Changes at the interface of a minibinder for a GIY-YIG domain protein

The starting design is a 94-residue minibinder set against a GIY-YIG domain-containing protein from Gammaproteobacteria. GIY-YIG domains are best known from nucleases that cut DNA. Every structure and every outcome on this page is computed, not measured, so each effect on binding is a prediction from models.

Target sequence: MTTALYKFREGIPVFEQAINQLFEARPFVLGEADPPTNIGVYALFYDGALKYIGEAKGRKGLRDRLLSKHLSGDDNHTMQRVFMSKYPDRTDRRNFIKKNVSAKWLVMECPDTVSAVERLLIWALKPEWNNT
Starting design: MSYPSLIGFEKKGLSDKEAEEEFKKLAKKYDGEVVLIRFRESGRVFVQKFNRDTSEEEKKKLAEFFAELSGKPVTLFYTAKDGKIKVKEFKPKQ

A model of the two together, with the target as the first chain:
Amino acid sequence: MTTALYKFREGIPVFEQAINQLFEARPFVLGEADPPTNIGVYALFYDGALKYIGEAKGRKGLRDRLLSKHLSGDDNHTMQRVFMSKYPDRTDRRNFIKKNVSAKWLVMECPDTVSAVERLLIWALKPEWNNT
Amino acid sequence: MSYPSLIGFEKKGLSDKEAEEEFKKLAKKYDGEVVLIRFRESGRVFVQKFNRDTSEEEKKKLAEFFAELSGKPVTLFYTAKDGKIKVKEFKPKQ
């Protein structure tokens, strides 16, 4: 039998393993993080709580998303918008984020799986910053 | 490198021989810190690189986990401590 449910069942342990590996990963504050250029999923933590789930599928992968887009991006990126009112100066805001936001990430090889894990986690957990 | 890595989940099934050949390449690339789990019926493969020395028992438990949650038999490819490639089947519990 080749039903959609049959194929979906093979994905269940893949998703559970990916989620387990992501959340059991060692966290790094963004100022100390050295993420690789591989693709994957990541989670951002602030004040002891999960705040954001993201994906990286571009050329520079996790490194670009975590260190360039979130730290060096314009005022429209999620973390920049969250802290704009408290830290209107860009340099002060970036220094605050580097010291106070931490990341966990999981390197992956399949872009479809990256997208699926990200969407599942956002759907299931509704992290505060994904709605900002 | 101290972060976890989940290398892949292929949509296309591999034969047993193709999976063994792929595992040999991965084992060289990652110095034996990788496993390949193949779904017996579909031939689809899951590959995970470990970020630390991982016991043979932990690798077997991962394959058992895959069999139990999917409800399908799987084959685990891993490198034993002596450097030899091992192949072992795991089936879901009845």

The binder sits across the target's first helix and a nearby strand. Its first strand runs along the target strand: L6 and I7 make backbone-to-backbone hydrogen bonds there, L6 to V107 and E109, I7 to E109. Its second helix lays F65, F66 and L69 over the target's P13, with L62 on Q17. F39, S42 and R44 gather around the target's E10, while F46 and Q48 reach Q17. At the edges, K11 pairs with the target's D112, and K72 with its E10. This design is the first reference; a variant replaces it only if it ranks better.

The first variant makes one change, L69A, in helix 2 of the binder. L69 packs against the target's I12, P13 and E16. Grafting L69A onto the reference is predicted to leave its grip on the target about the same, and the reference stays. A69 still touches P13 but loses I12 and E16, and K11 loses its contact with D112. The likely reading is that this edge of the helix carries little of the predicted binding.

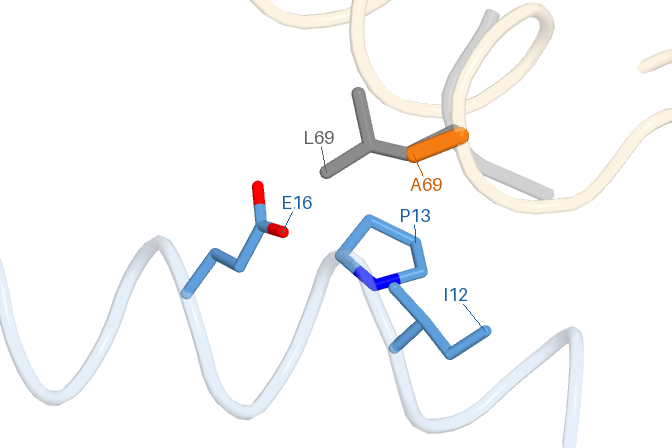
Close-up of L69A, with the old side chain in gray, the new one in orange and the target's I12, P13 and E16 in blue. These views use one predicted model apiece and draw its polar contacts as dashes; the text follows the consensus of the predictions, so the two can differ.

Next comes F66Y, also in helix 2. F66 packs on the target's P13, V14 and Q17. Hydroxyl-adding F66Y in the binder is predicted to weaken binding to the target by a large margin, so the reference is kept. The model no longer settles on a confident placement, so there are no new contacts to read. Tyrosine is nearly the same size as phenylalanine, so the added polar group is the likely problem in a spot that suits a purely nonpolar ring.

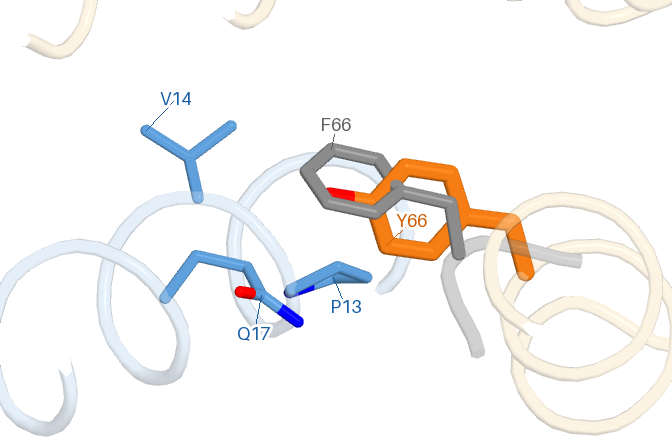
Close-up of F66Y beside the target's P13, V14 and Q17.

F39R swaps an aromatic residue on strand 2 for a long, charged one. F39 packs on the target's E10. An arginine could in principle pair with that acid, yet by the modelling F39R appears to compromise binding badly. The reference stands. No reliable pose comes back, so no such pairing can be claimed; the probable cost is the loss of a large nonpolar side chain.

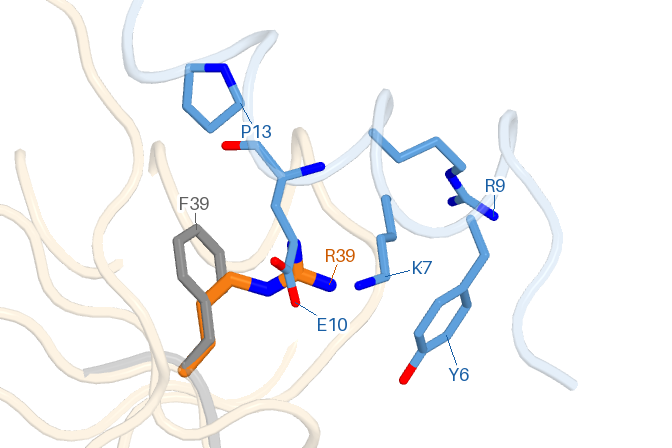
Close-up of F39R laid onto the earlier design's pose, with the target's Y6, K7, R9, E10 and P13.

The following variant carries two changes, L6D and F66I. L6 packs on the target's A18 and L106, and its backbone bonds to V107 and E109; F66 covers P13, V14 and Q17. Grafting the pair onto the reference is predicted to loosen its grip severely, and neither change is carried forward. The complex is again not placed with confidence. A charge replacing a nonpolar side chain at 6 and a lost ring at 66 could each contribute, but the pair can't be separated.

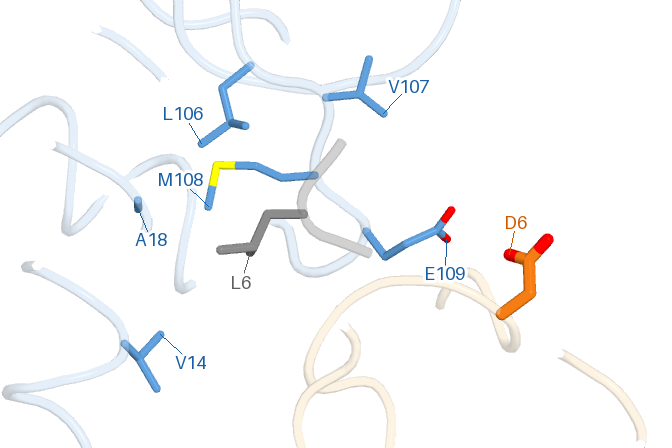
Close-up of L6D laid onto the earlier design's pose, with the target's V14, A18, L106, V107, M108 and E109.

F65K puts a positive charge on helix 2, where F65 packs on the target's P13 and E16. Charge-adding F65K in the binder is predicted to strengthen binding to the target, and it becomes the new reference. K65 forms a salt bridge with E16, while Y3 lets go of W105 and L69 of I12. Opposite charges meeting at E16 probably repay the lost packing.

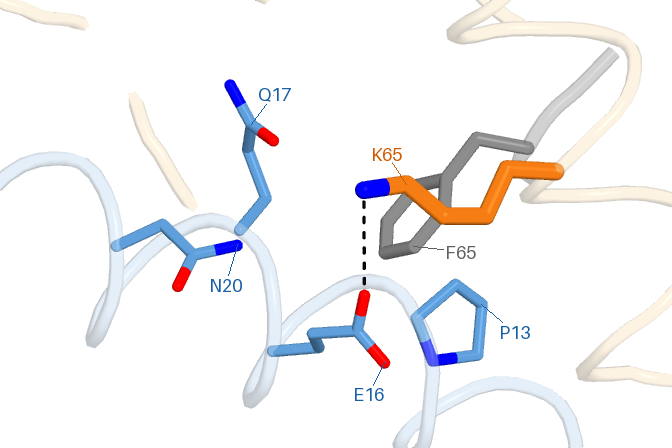
Close-up of F65K near the target's P13, E16, Q17 and N20.

F39V returns to strand 2, this time keeping the side chain nonpolar but making it smaller. F39 still packs on the target's E10 in the reference. By the modelling, F39V appears to compromise binding heavily, and the reference is unchanged. No dependable pose emerges. Since valine is nonpolar too, size or aromatic character seems to matter here, beyond simply avoiding charge.

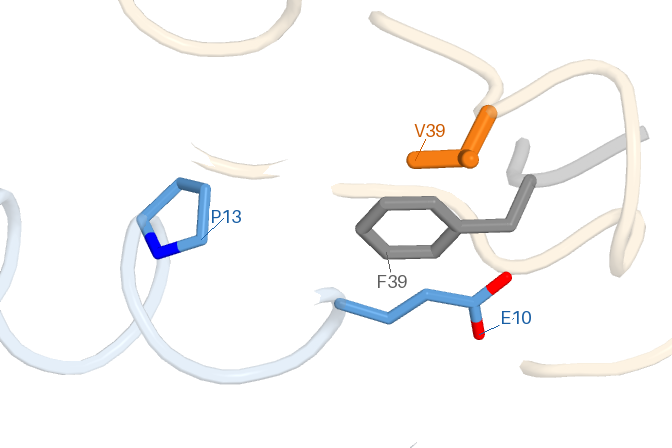
Close-up of F39V, with the target's E10 and P13.

E22K reverses a charge on helix 1, at a residue with no steady contact to the target. Grafting E22K onto the reference is predicted to improve its grip on the target, so the change is kept and the reference moves on. K22 doesn't touch the target either. Elsewhere L6 gains packing on V107, and I7 on Q17 and Q21. Nothing at position 22 itself explains the gain.

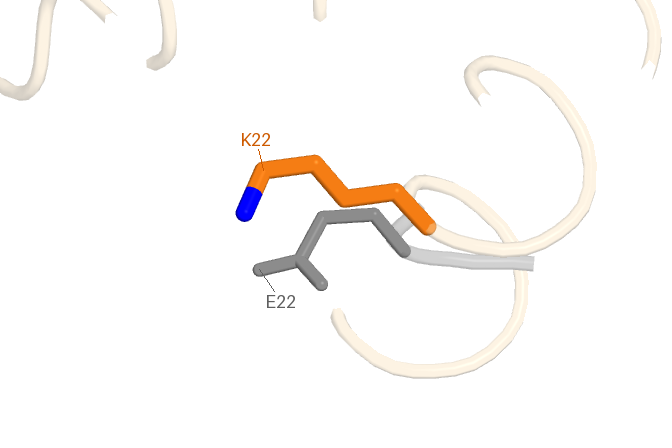
Close-up of E22K, where no target residue is close enough to be drawn.

Another double variant pairs F39R with L62Y. F39 packs on the target's E10 and L62, in helix 2, on Q17. This charged and aromatic pair in the binder is predicted to weaken binding to the target very strongly; the reference holds. The model offers no trustworthy contacts. F39R has already failed alone on an earlier reference, which probably accounts for much of this, and L62Y can't be judged from the result.

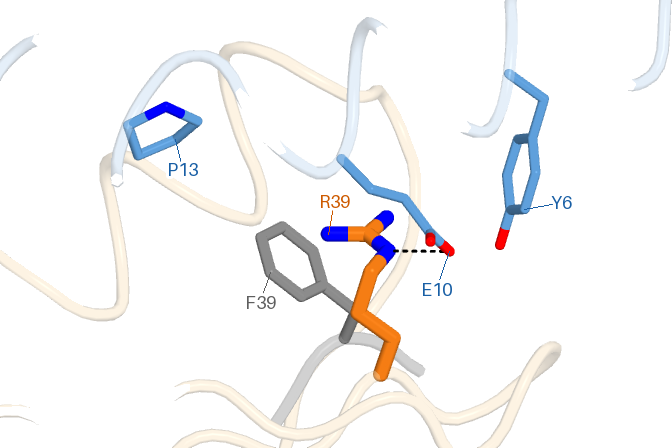
Close-up of F39R, with the target's Y6, E10 and P13.

F39N and S42R come together in the next variant. F39 packs on the target's E10, and S42 hydrogen-bonds to the same residue. By the modelling, the two changes appear to compromise binding by a wide margin, and the reference is retained. Their placement is uncertain. Asparagine is small and polar where a large nonpolar ring sat, a plausible cause, though the share due to S42R is unknown.

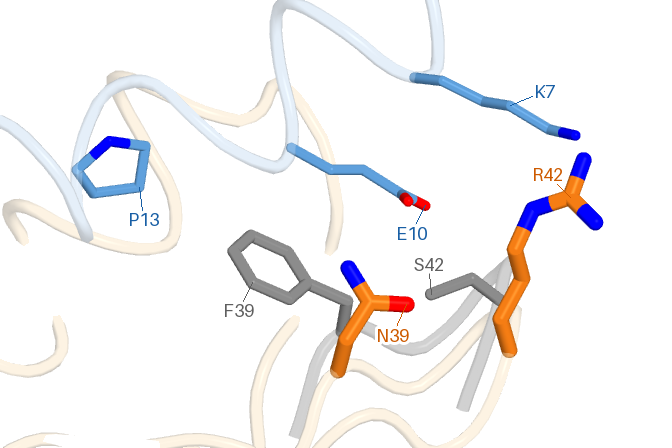
Close-up of S42R and F39N, with the target's K7, E10 and P13.

I7L and F9V trim and reshape the nonpolar residues of the first strand and the loop after it. I7 packs on the target's Q17, A18, Q21 and L106, with backbone bonds to V107 and E109; F9 packs on V14. Grafting both onto the reference is predicted to loosen its grip on the target, so neither is adopted. L7 keeps the backbone bonds but loses Q17 and Q21, V9 still meets V14, and F66 loses Q17. The thinner packing fits the drop, but doesn't say which change causes it.

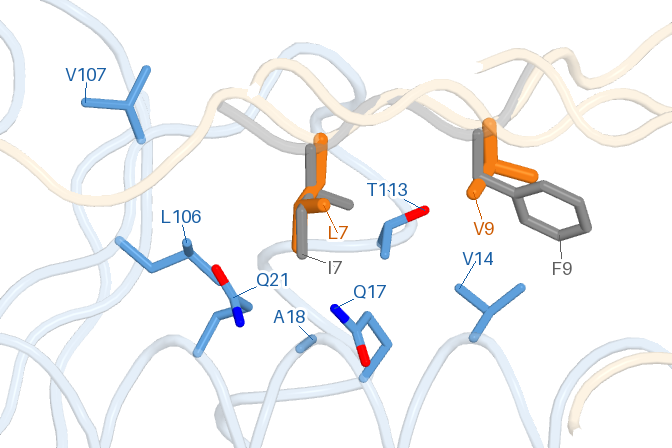
Close-up of I7L and F9V, with the target's V14, Q17, A18, Q21, L106, V107 and T113.

K65F and F66W alter neighbours on helix 2. K65 holds a salt bridge with the target's E16, and F66 packs on P13, V14 and Q17. The all-aromatic pair in the binder is predicted to weaken binding to the target drastically, and the reference stays put. No confident arrangement is found. K65F gives up the charge pair, and tryptophan may be too bulky at 66; the two effects aren't isolated.

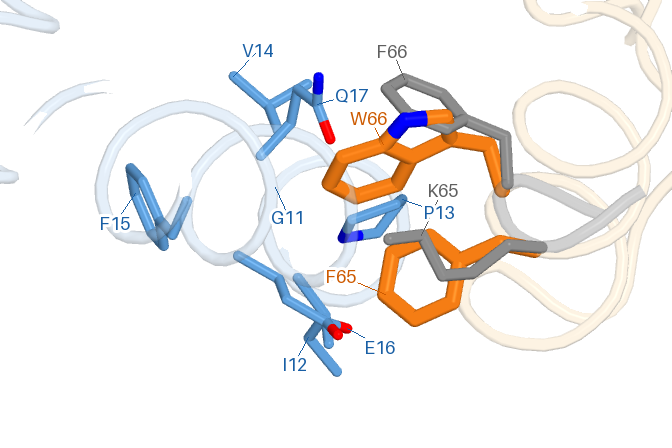
Close-up of F66W and K65F laid onto the earlier design's pose, with the target's G11, I12, P13, V14, F15, E16 and Q17.

K72L replaces a charged loop residue near the binder's C-terminus. K72 packs on the target's Y6 and E10, hydrogen-bonds to Y6's backbone and forms a salt bridge with E10. By the modelling, K72L appears to be roughly neutral for binding, and the reference doesn't change. L72 packs on M1, Y6 and E10, while E41 loses its hydrogen bond to Y6. Nonpolar packing probably stands in for the lost charge pair.

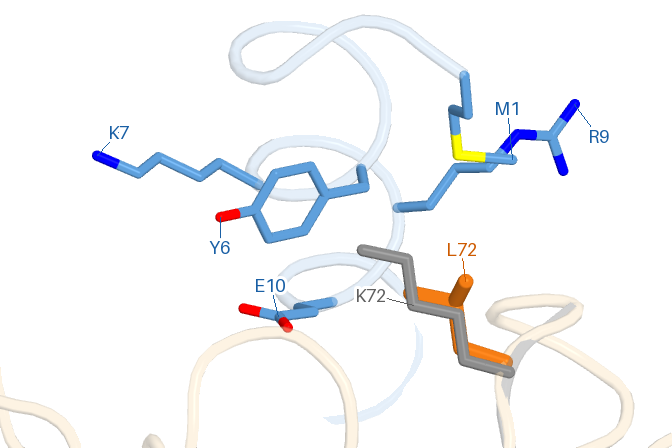
Close-up of K72L, with the target's M1, Y6, K7, R9 and E10.

E10S concerns the binder's own E10, a loop residue whose negative charge lies close to the target's E109. Grafting E10S onto the reference is predicted to leave its grip on the target much as it was, and the change is not carried forward. S10 has no steady contact; K11 swaps packing on D112 for packing on C110. Any repulsion between the two acids seems too weak to matter much.

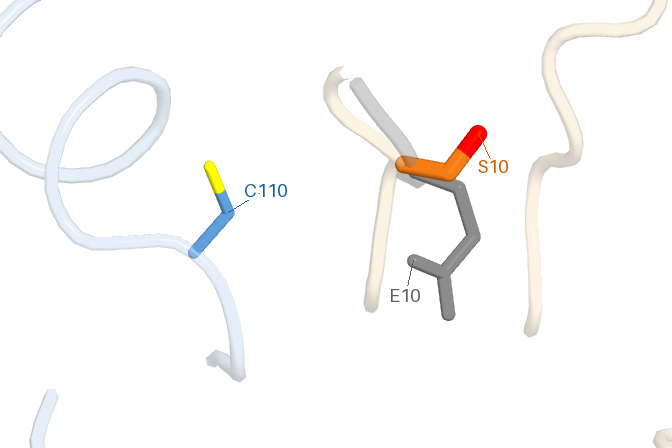
Close-up of the binder's E10S near the target's C110.

I7W puts a much larger side chain on strand 1. I7 packs on the target's Q17, A18, Q21 and L106 and has backbone bonds to V107 and E109. Bulky I7W in the binder is predicted to weaken binding to the target, so I7 stays in the reference. W7 keeps only E109, through packing and a backbone bond, while L6 shifts from V107 and E109 to A18 and L106. The ring is probably too large for the space isoleucine fills.

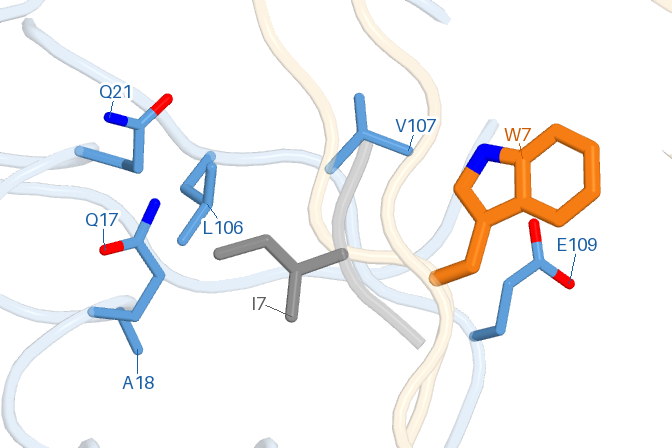
Close-up of I7W, with the target's Q17, A18, Q21, L106, V107 and E109.

K25R trades one positive charge for another on helix 1, where K25 has no steady contact with the target. By the modelling, K25R appears to be about neutral for binding, and the reference remains. R25 makes no steady contact either, as one might expect from a like-for-like swap away from the interface.

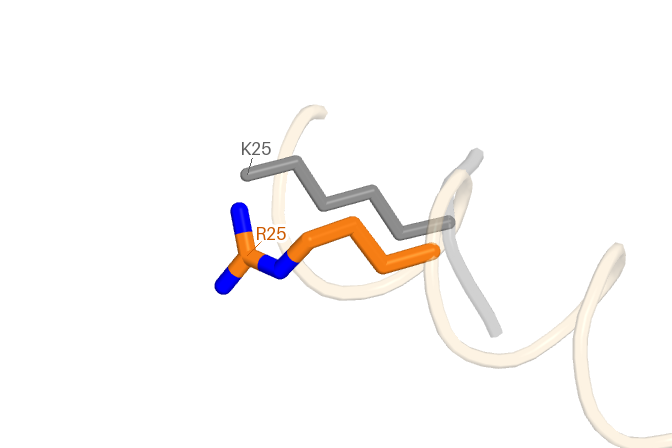
Close-up of K25R, where no target residue is close enough to be drawn.

R40K is the reverse swap, in the loop after strand 2. R40 doesn't hold on to any target residue. Grafting R40K onto the reference is predicted to leave its grip on the target essentially unchanged, so R40 is retained. K40 finds no partner, and the charge is the same as before.

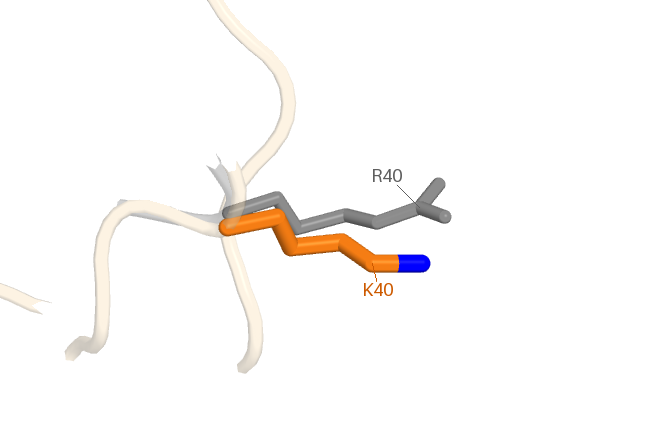
Close-up of R40K, where no target residue is close enough to be drawn.

E41L exchanges an acid for a nonpolar side chain in the same loop. E41 hydrogen-bonds to the target's Y6. Nonpolar E41L in the binder is predicted to leave binding to the target about as is, and the reference is kept. L41 packs on Y6 instead, and F39 gains P13 and V14, but S70 loses R9 and P13, and K72 loses its bond to Y6's backbone. Gains and losses plausibly cancel.

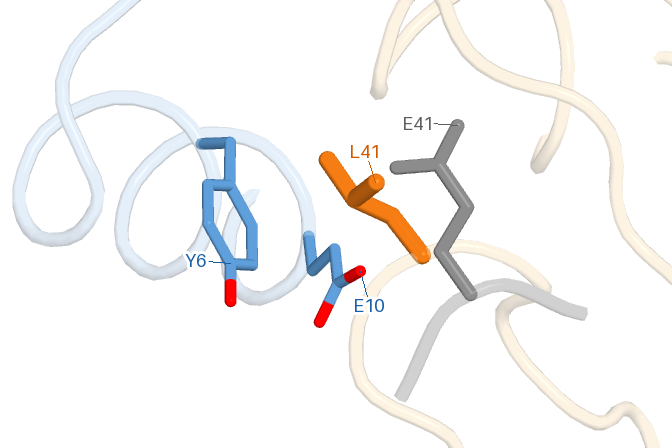
Close-up of E41L, with the target's Y6 and E10.

S5K and I7Q both fall at the start of the binder. S5 makes only marginal contact with the target's V107, while I7 packs on Q17, A18, Q21 and L106 and has backbone bonds to V107 and E109. By the modelling, the pair appears to compromise binding greatly, and neither is kept. K5 packs on V107, but Q7 is left with E109 alone. Losing a nonpolar side chain at 7 is a likely factor, with S5K's part unresolved.

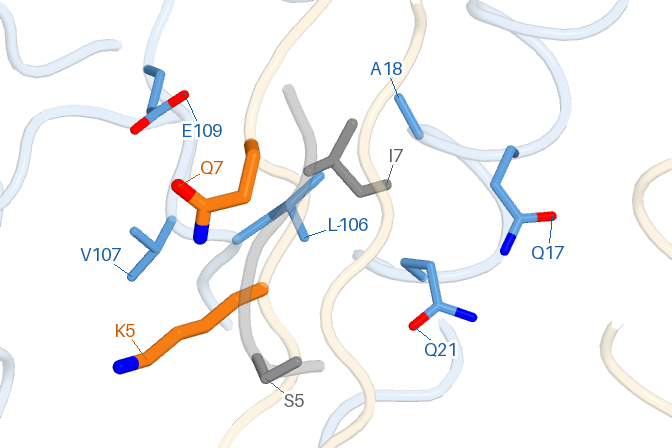
Close-up of I7Q and S5K, with the target's Q17, A18, Q21, L106, V107 and E109.

K11E and K72I are made together. K11 packs on and pairs with the target's D112; K72 packs on Y6 and E10, bonds to Y6's backbone and pairs with E10. Grafting both onto the reference is predicted to improve its grip on the target, and the result becomes the reference. E11 forms a salt bridge with the target's K7, and I72 still packs on Y6 and E10. F9's backbone gains a hydrogen bond to T113, while E41 loses its bond to Y6. The new charge pair may help, but the gain belongs to the two changes jointly.

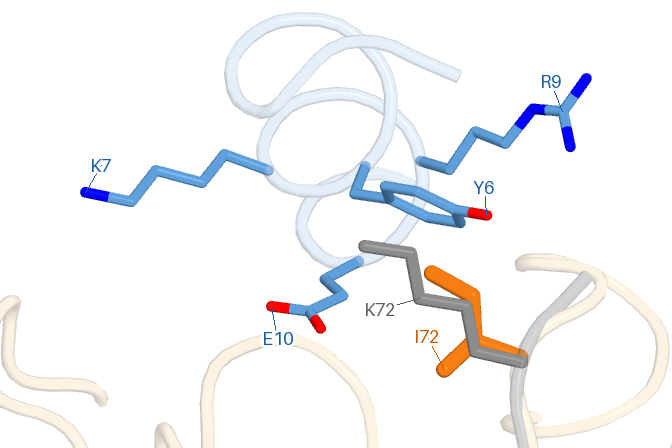
Close-up of K72I, with the target's Y6, K7, R9 and E10.

This last variant is the best design overall, predicted to bind far better than the start. It carries F65K, E22K, K11E and K72I.

Final design: MSYPSLIGFEEKGLSDKEAEEKFKKLAKKYDGEVVLIRFRESGRVFVQKFNRDTSEEEKKKLAEKFAELSGIPVTLFYTAKDGKIKVKEFKPKQ

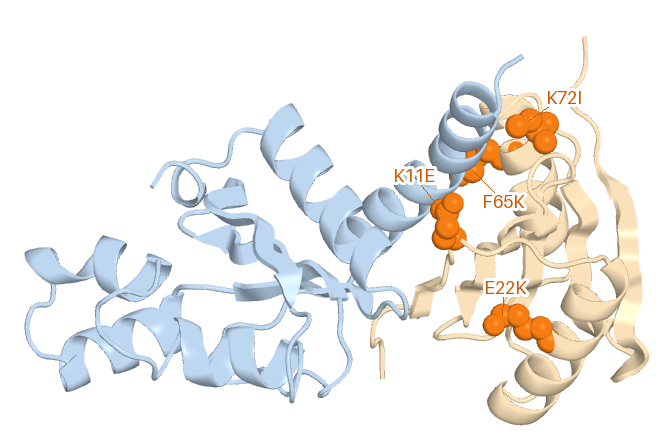
The whole final complex, with the target in pale blue, the binder in pale orange and the side chains that differ from the start as orange spheres.

For this target, the predictions favor a nonpolar core with charges matched around it. F66, over P13, V14 and Q17, and F39, beside E10, are the positions to protect. Tyrosine at 66 and arginine or valine at 39 each fail badly alone, and the other replacements there fail in combination. At 7, isoleucine suits the groove between Q17, A18, Q21 and L106: tryptophan is worse alone, and leucine and glutamine appear only in losing pairs. L6 probably wants to stay nonpolar, though its one test is confounded.

Around that core, a lysine at 65 facing E16 is the clearest gain from charge. An acid at 11 facing K7 is promising but untested alone. Position 72 accepts a nonpolar side chain over Y6 and E10; leucine does about as well as lysine, and isoleucine appears only alongside K11E. Positions 10, 41 and 69 tolerate the single changes tried, as do 25 and 40 when the charge is kept. Lysine at 22 helps for reasons the contacts don't show. What to avoid is polarity or altered bulk at 39 and 66, and an oversized side chain at 7.